# A helical minibinder against a Bacteroides DUF3244 protein

The target was a DUF3244 domain-containing protein from Bacteroides. Its site comprised several β-strand segments and the adjoining loops, against which an 82-residue minibinder laid two helices.

Target sequence: MKKSLFIAMCCSLFFVSSLYAETYDSNLINLQAGRDKSFRPTSVVETAIPITATIDVDLVTLSFTSNLGNATVTIENSLGEVVYENTLNAQAGTILPISLAGSESDTYYIEINSGSKKWFGEFDL

Starting binder sequence: QKKKFSEEELERRIETLERLGDQYEQYLEQNAQQQQQSQAQQQTAELFYQALQEYIQYLLNYADKYPVPSSYRRRIERRRRQ

A model of the two together, with the target as the first chain:
Amino acid sequence: MKKSLFIAMCCSLFFVSSLYAETYDSNLINLQAGRDKSFRPTSVVETAIPITATIDVDLVTLSFTSNLGNATVTIENSLGEVVYENTLNAQAGTILPISLAGSESDTYYIEINSGSKKWFGEFDL
Amino acid sequence: QKKKFSEEELERRIETLERLGDQYEQYLEQNAQQQQQSQAQQQTAELFYQALQEYIQYLLNYADKYPVPSSYRRRIERRRRQ
């Protein structure tokens, strides 16, 4: 009589673990806006950051939510060495994966430049 | 690779490759459905493909250097054909 409830309970625990794994399988890279020359430095209202950055093991993924046009993406290690640099025409909906496979364990810094705007963050491998 | 991955570390990388490959196919399908052939989308698709190929090549190099289960090598090779 209680066997089906017990099985359902075990399946629920398994599904919850799977759901949590999916929701936590990527580490958010917190991006910060840099100074914009046309932007007041003491503004209390921040514009939404038009880029979501995540890292999954050694794969960084950028998701663009606005049209940024020509954007340069640079990743440096803690010694300031550039390990990735590319330019793309970033549009809303653009997804850019970046492979850091084989890279040393270190703290890395990512910077995205578009015109006078920049965003930056850091992450560990 | 300077040291052998644990089974867990290797599995996570194989799963990462599979997600990257699935995302690439999905990205190409979405572009085709929008019937867009913009230069920006083509440039992005090339960078996407480059990231996929770099990840595949790294894992193949690992598999040449260290013994891996045959099922893992098959999973890597499946993505090579994308």
């Amino acid at each position: 009589m209680k066997k089906s409830l017990f099985i359902a309970m075990c399946c629920s625990l398994f599904f919850v673990s799977s759901l949590y794994a999916e929701t936590y399988d990527s580490n958010l890279i917190n991006l910060q806006a840099g100074r914009d020359k046309s932007f007041r430095p003491t503004s209390v209202v921040e514009t939404a950051i038009p880029i979501t950055a995540t890292i999954d093991v050694d794969l960084v993924t950028l998701s663009f939510t606005s049209n940024l046009g020509n954007a340069t993406v640079t990743i440096e290690n803690s010694l300031g060495e550039v390990v990735y640099e590319n330019t793309l025409n970033a549009q809303a909906g653009t997804i850019l994966p970046i492979s850091l496979a084989g890279s040393e364990s270190d703290t890395y810094y990512i910077e995205i430049n578009s015109g006078s705007k920049k965003w930056f963050g850091e992450f560990d491998l | 690779q300077k040291k052998k991955f644990s089974e867990e570390e290797l599995e996570r990388r194989i799963e990462t490759l599979e997600r990257l490959g699935d995302q690439y196919e999905q990205y190409l399908e979405q572009n085709a459905q929008q019937q867009q052939q913009s230069q920006a989308q083509q440039q992005t698709a090339e960078l996407f493909y480059q990231a996929l190929q770099e990840y595949i090549q790294y894992l193949l190099n690992y598999a040449d250097k260290y013994p891996v289960p045959s099922s893992y090598r098959r999973r890597i090779e499946r993505r090579r054909r994308q």

The site combined an acidic pair, D56 and D58, with the nonpolar residues V57, L59, I95, L96 and P97, and was bordered by loops around Q91 and A101. Binder helix 1 lay mainly along target residues 56 to 59, while helix 2 ran from one bordering loop to the other.

All structures and effects on binding described here were computed, not measured. Each mutant was compared with the parent sequence, meaning the best design up to that point, and a change was carried forward only if it improved on that parent.

## The nonpolar centre

The binder change L47N was examined in helix 2, where the leucine had rested against target N86 and L96. Predicted binding to the target was diminished by it. The asparagine still touched target L96 and formed a hydrogen bond to the backbone of I95, but the binder shifted, drawing its A40 away from target N89 and Q91 and breaking the salt bridge from its K2 to target E104. In this parent, the new hydrogen bond apparently did not repay the rearrangement, and leucine was kept.

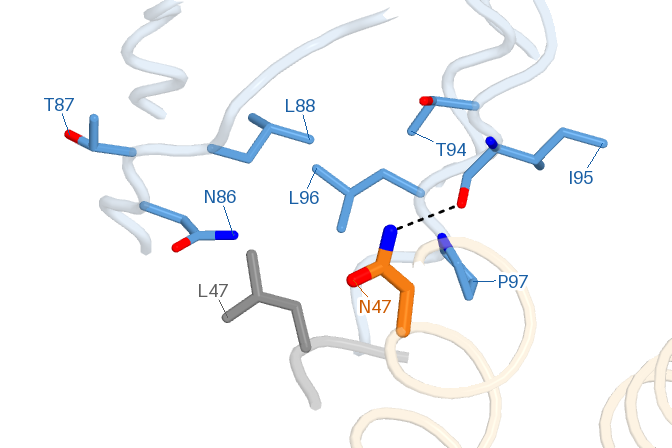
The L47N change, with the old side chain in gray, the new one in orange, and target residues including N86, I95 and L96 in blue. Here and below, any dashes link polar atoms that lie close in one sampled model; a bond that most other predictions lack is treated as absent in the text.

In helix 1, T16H replaced a threonine that had leaned on target L59. This change greatly decreased the binder's predicted affinity. The histidine reached target D56, V57 and L59, yet the binder moved: its R12 lost target V57, its L20 lost target L59, and its R13 gave up a salt bridge to target D58. The rigid ring probably made room for itself at the expense of its neighbours.

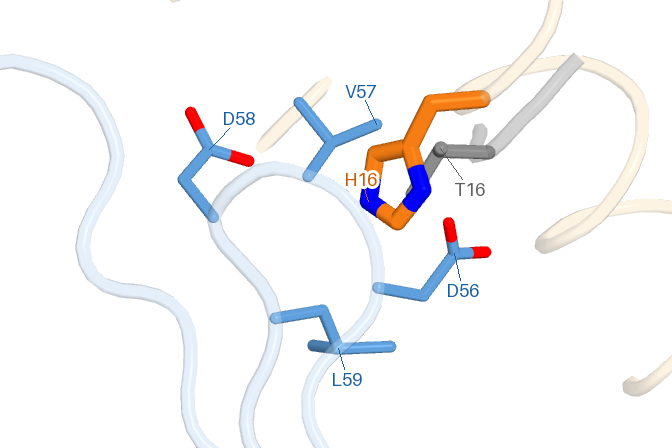
The T16H change beside target D56, V57, D58 and L59.

F48L exchanged a binder phenylalanine lying on target P97 for a smaller, aliphatic residue. Next to the parent sequence, this mutant was predicted to bind far worse. Leucine still met target P97, but binder L20 no longer did, and binder A40 and T44 lost their contacts with target N89 and T94, respectively. Aromatic rings stack well against proline, and the broad face of phenylalanine may have supported the surrounding packing.

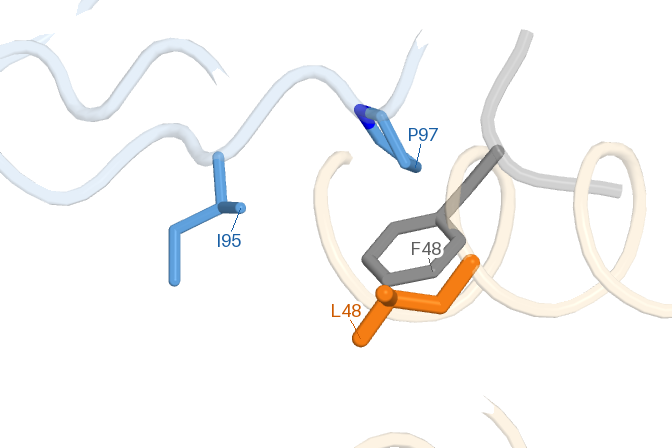
The F48L change with target I95 and P97.

## Polar positions in and around helix 2

Q43E was examined at a binder glutamine that had only grazed target N89. Computed binding was essentially unaffected by it. The glutamate remained just as marginal, although the salt bridge from binder K2 to target E104 and the contact of binder T44 with target T94 disappeared. Neither seemed essential in this pose, and the change was not retained.

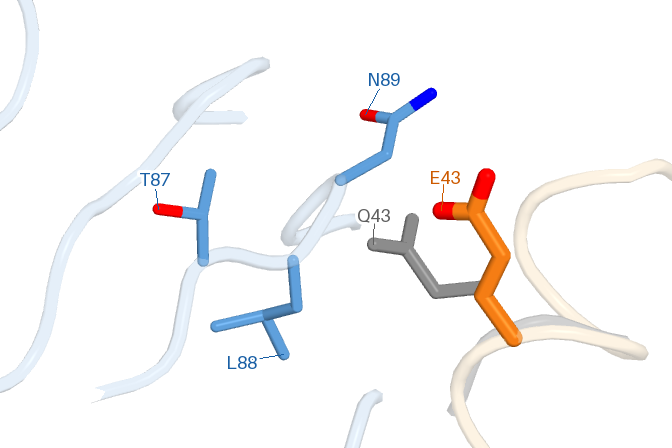
The Q43E change near target T87, L88 and N89.

Y55R put a positive charge in place of a binder tyrosine that had hydrogen-bonded to target D58 and lain against both D58 and A101. The change decreased modelled affinity for the target. Arginine formed a salt bridge with target D58 and hydrogen bonds to its backbone and to S99, but the tyrosine's packing was gone, and binder L20 and A40 lost contacts elsewhere. The new bonds may not have paid for that wider disturbance.

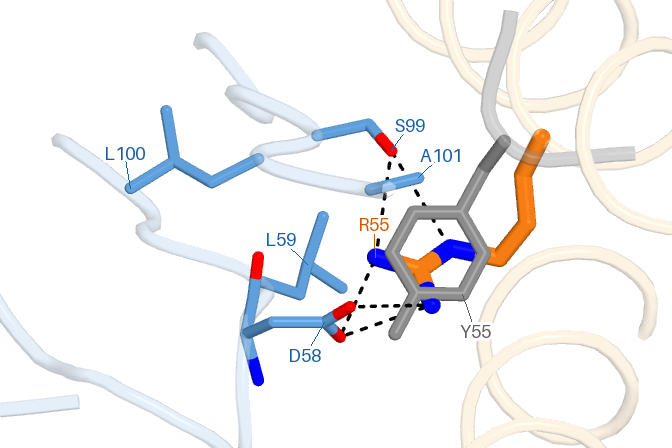
The Y55R change among target residues including D58, S99 and A101.

Q53R introduced an arginine into helix 2, replacing a glutamine that had made no lasting contact with the target. Compared with the parent sequence, the mutant was predicted to bind better. The arginine found no steady partner either, so the contacts did not explain the gain. Q53R was carried forward in the new parent sequence.

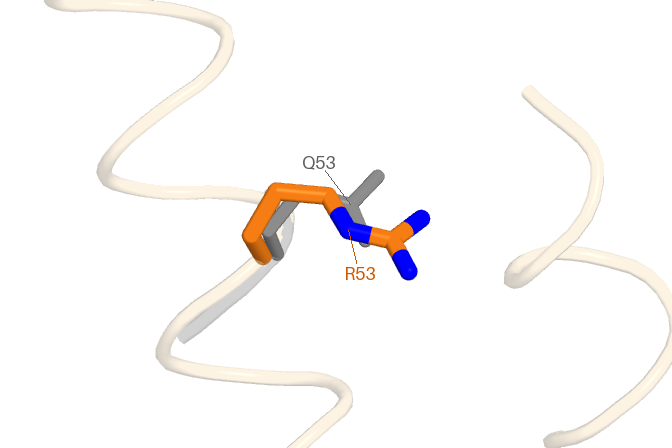
The Q53R change, with no target residue near enough to be drawn.

S38Q was examined in the binder loop leading into helix 2, where the serine had brushed target Q91. Predicted binding was sharply diminished by it. The mutant could not be placed reliably on the target, leaving no new contacts to interpret. A small serine may have suited the turn into the helix, and it stayed in the parent sequence.

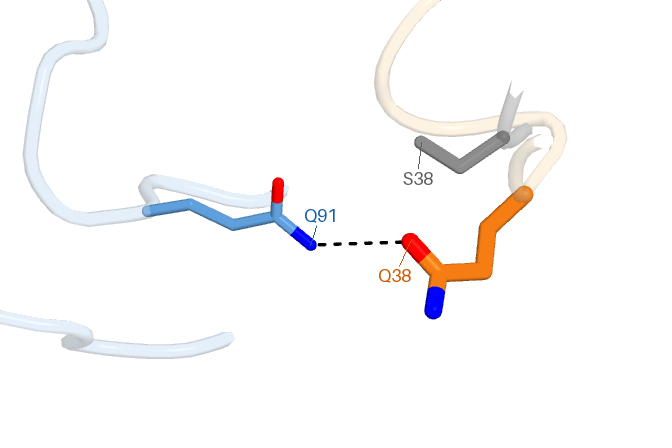
The S38Q change next to target Q91.

## The acidic pair and the neighbouring strand

R13K altered a helix 1 arginine that had touched target V57 and formed a salt bridge with D58. Within the binder, this change increased predicted affinity for the target. Lysine kept the salt bridge but released target V57, and the binder settled into a different pose. Its Y27 now met target I95, its A40 met target G93, and its Q43 hydrogen-bonded to target T94. In exchange, binder T16, L20 and A40 lost their packing against target L59, P97 and N89, respectively.

The benefit plausibly came from reseating the helices while preserving the charge pair, since the same new contacts had appeared in T16H, where that salt bridge broke. R13K joined Q53R in the parent sequence.

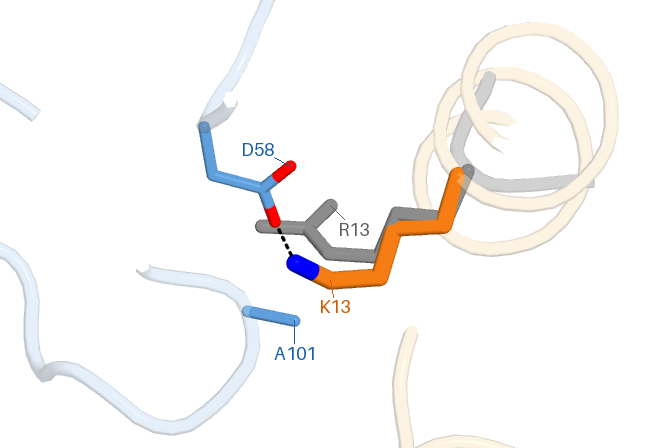
The R13K change with target D58 and A101, the old binder superimposed on the new pose.

L47N was examined again in this new parent, where the binder leucine lay against target L96 alone. This time, modelled binding was practically unaffected. As before, asparagine kept the contact with target L96 and bonded to the backbone of I95, but now the rest of the interface held still. The earlier penalty therefore seemed to have depended on the pose. With no gain, the change was set aside.

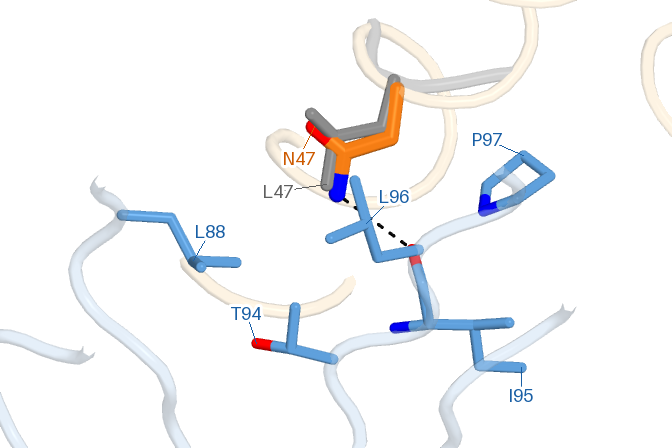
The L47N change amid target L88, T94, I95, L96 and P97.

T16I replaced a binder threonine that by now only skimmed target residues 56 to 59. The change did not appreciably alter computed affinity. Isoleucine fitted against target D56, V57 and L59, the same partners histidine had found, without displacing other contacts. Its β-branched shape, shared with threonine, may have been easier to accommodate, although the two mutants had different parents. Threonine remained.

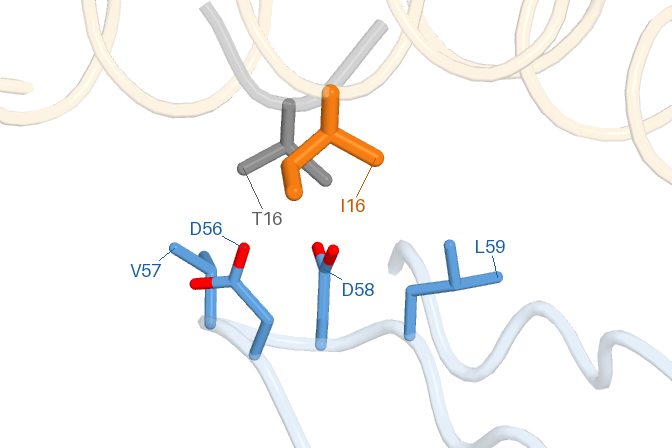
The T16I change facing target D56, V57, D58 and L59.

## Outer and inner faces of the helices

E29R reversed the charge of a helix 1 glutamate that had no stable partner on the target. Next to the parent sequence, the mutant was expected to bind about equally well, and it was not kept. The arginine likewise stayed clear of the interface. Added positive charge, it appeared, was not enough in itself to reproduce the gain from Q53R.

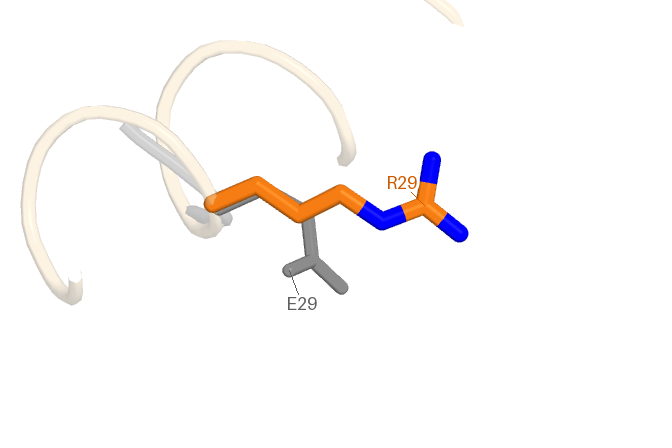
The E29R change, with the old binder overlaid on the new pose and no target residue close enough to show.

Y55S was examined at the helix 2 tyrosine, which still bonded to target D58 and lay against D58 and A101. Predicted binding was essentially unaffected by it. Serine scarcely reached target S99 and A101, and binder Y27 let go of target I95. The tyrosine's contacts thus seemed dispensable in this parent, though removing them gained nothing and tyrosine stayed.

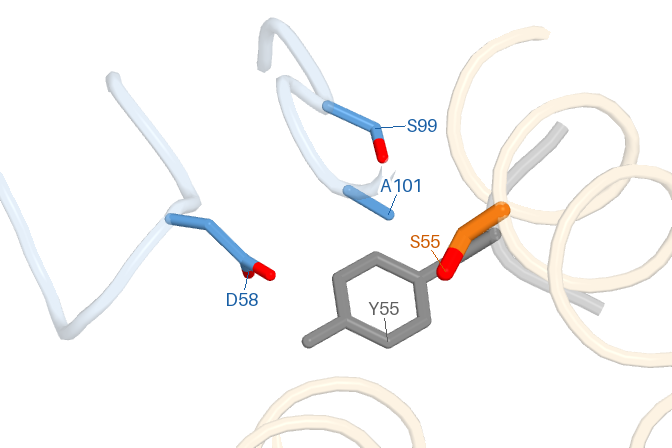
The Y55S change near target D58, S99 and A101.

E25S shortened another helix 1 glutamate without persistent target contacts. The change left modelled affinity about where it was. Serine made no steady contact either, which suggested that neither length nor charge mattered much here. The parent sequence stood.

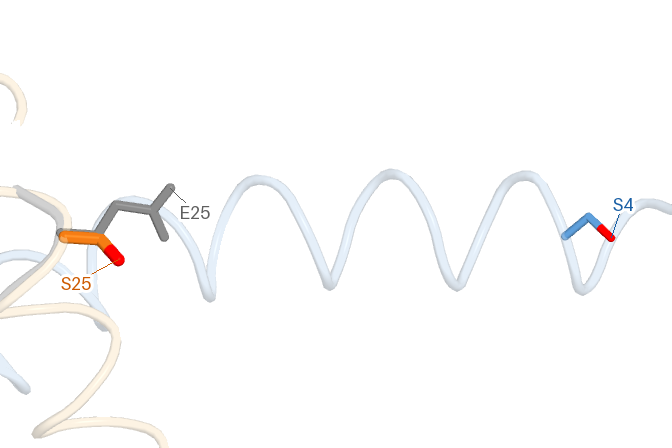
The E25S change with target S4.

T44S removed a methyl group from a helix 2 threonine that had hydrogen-bonded to the backbone of target G93 and I95 and nestled against I95. The mutant was computed to bind about as well as its parent. Serine kept both interactions with target I95 but lost the bond to G93. Elsewhere, binder Y27 left target I95 and binder T16 regained target L59. A small hydroxyl-bearing residue seemed sufficient, but serine offered no advantage and was not adopted.

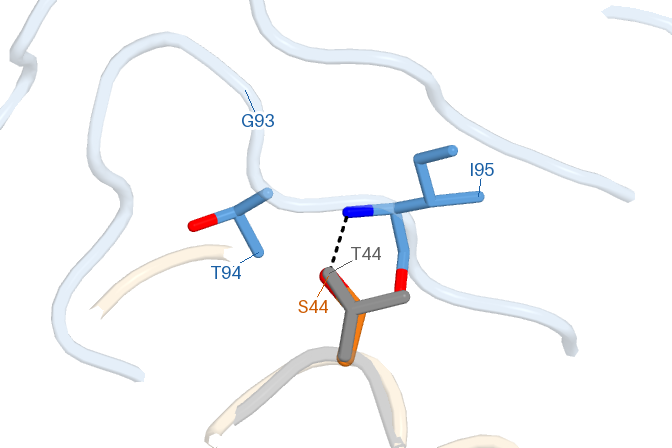
The T44S change alongside target G93, T94 and I95.

## The bordering loops and target L59

Y55H was examined next, placing an imidazole ring where the binder tyrosine had engaged target D58 and A101. Modelled binding was greatly diminished by it. Histidine hydrogen-bonded to target D58 and S99 and touched both, along with A101. However, the binder shifted, losing the contacts its Y27, A40 and Q43 had gained with R13K and recovering those it had traded away. Both histidine and arginine had bonded to target S99, whereas the tolerated serine had not, so new bonds at this end may have pulled the rest of the interface out of position.

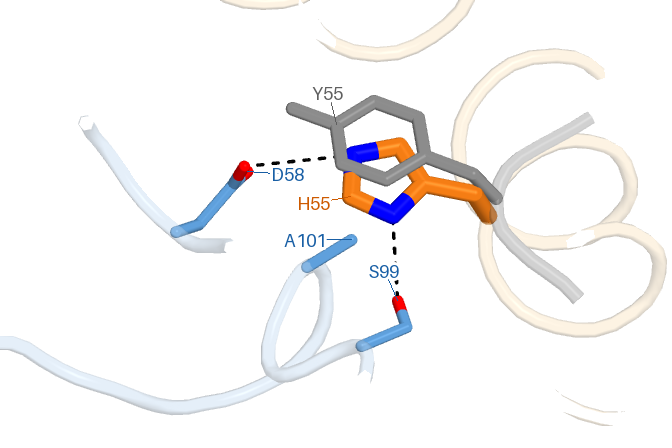
The Y55H change with target D58, S99 and A101.

L20G removed a helix 1 side chain that had rested on target L59. The change decreased the binder's predicted affinity. Glycine hardly reached target L59, and binder F48 lost target I95, while binder T16 and Y55 picked up target D56 and S99, respectively. Lost nonpolar packing, perhaps with glycine's tendency to loosen helices, was the likely cause.

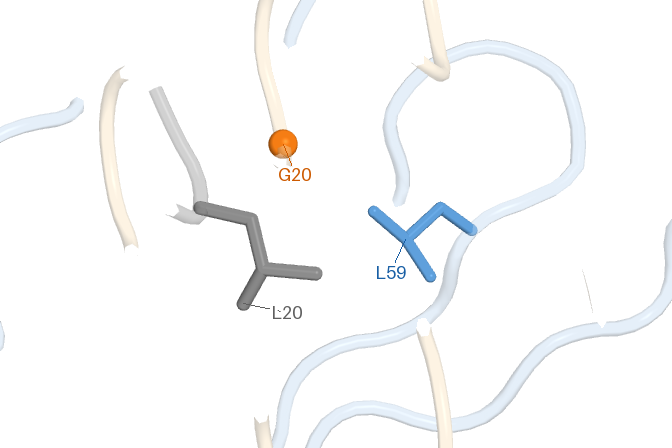
The L20G change opposite target L59.

A40L enlarged an alanine near the start of helix 2 that had sat against target G93. Next to the parent sequence, this mutant was predicted to bind far worse. No dependable arrangement of the complex emerged, so its contacts could not be read. The helix probably approached the target loop too closely to admit leucine.

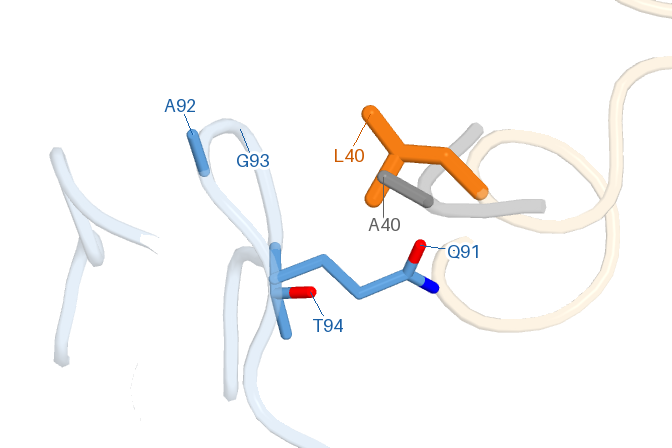
The A40L change beside target Q91, A92, G93 and T94.

## The interface as a whole

The best design carried R13K and Q53R. It was predicted to bind far better than the starting binder, and its interface was modelled with confidence.

Final binder sequence: QKKKFSEEELERKIETLERLGDQYEQYLEQNAQQQQQSQAQQQTAELFYQALREYIQYLLNYADKYPVPSSYRRRIERRRRQ

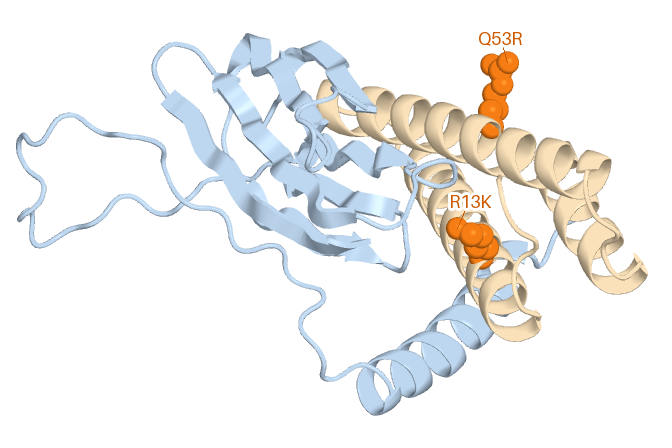
The final complex, with the target in pale blue, the binder in pale orange, and the side chains from R13K and Q53R as orange spheres.

The predictions favored a binder that met the target's acidic pair with positive charges, K13 against target D58 and R19 against target D56, with lysine preferred to arginine at position 13. In the nonpolar centre, they favored a leucine at binder position 20 for target L59 and an aromatic ring at 48 for target I95 and P97. Binder L47 and A51 lay alongside, on target L96 and P97, and a small hydroxyl-bearing side chain at 44 suited the strand backbone. Binder Y27, Q43 and Y58 completed the interface, while arginine at 53 helped for no evident reason.

Near the target loop from Q91 to G93, the predictions favored keeping binder positions 38 and 40 small. They also argued against trimming L20 or F48, against histidine at 16, and against histidine or arginine at 55, where tyrosine or serine served. Extra local contacts were best avoided when they came at the cost of the binder's overall seating on the target.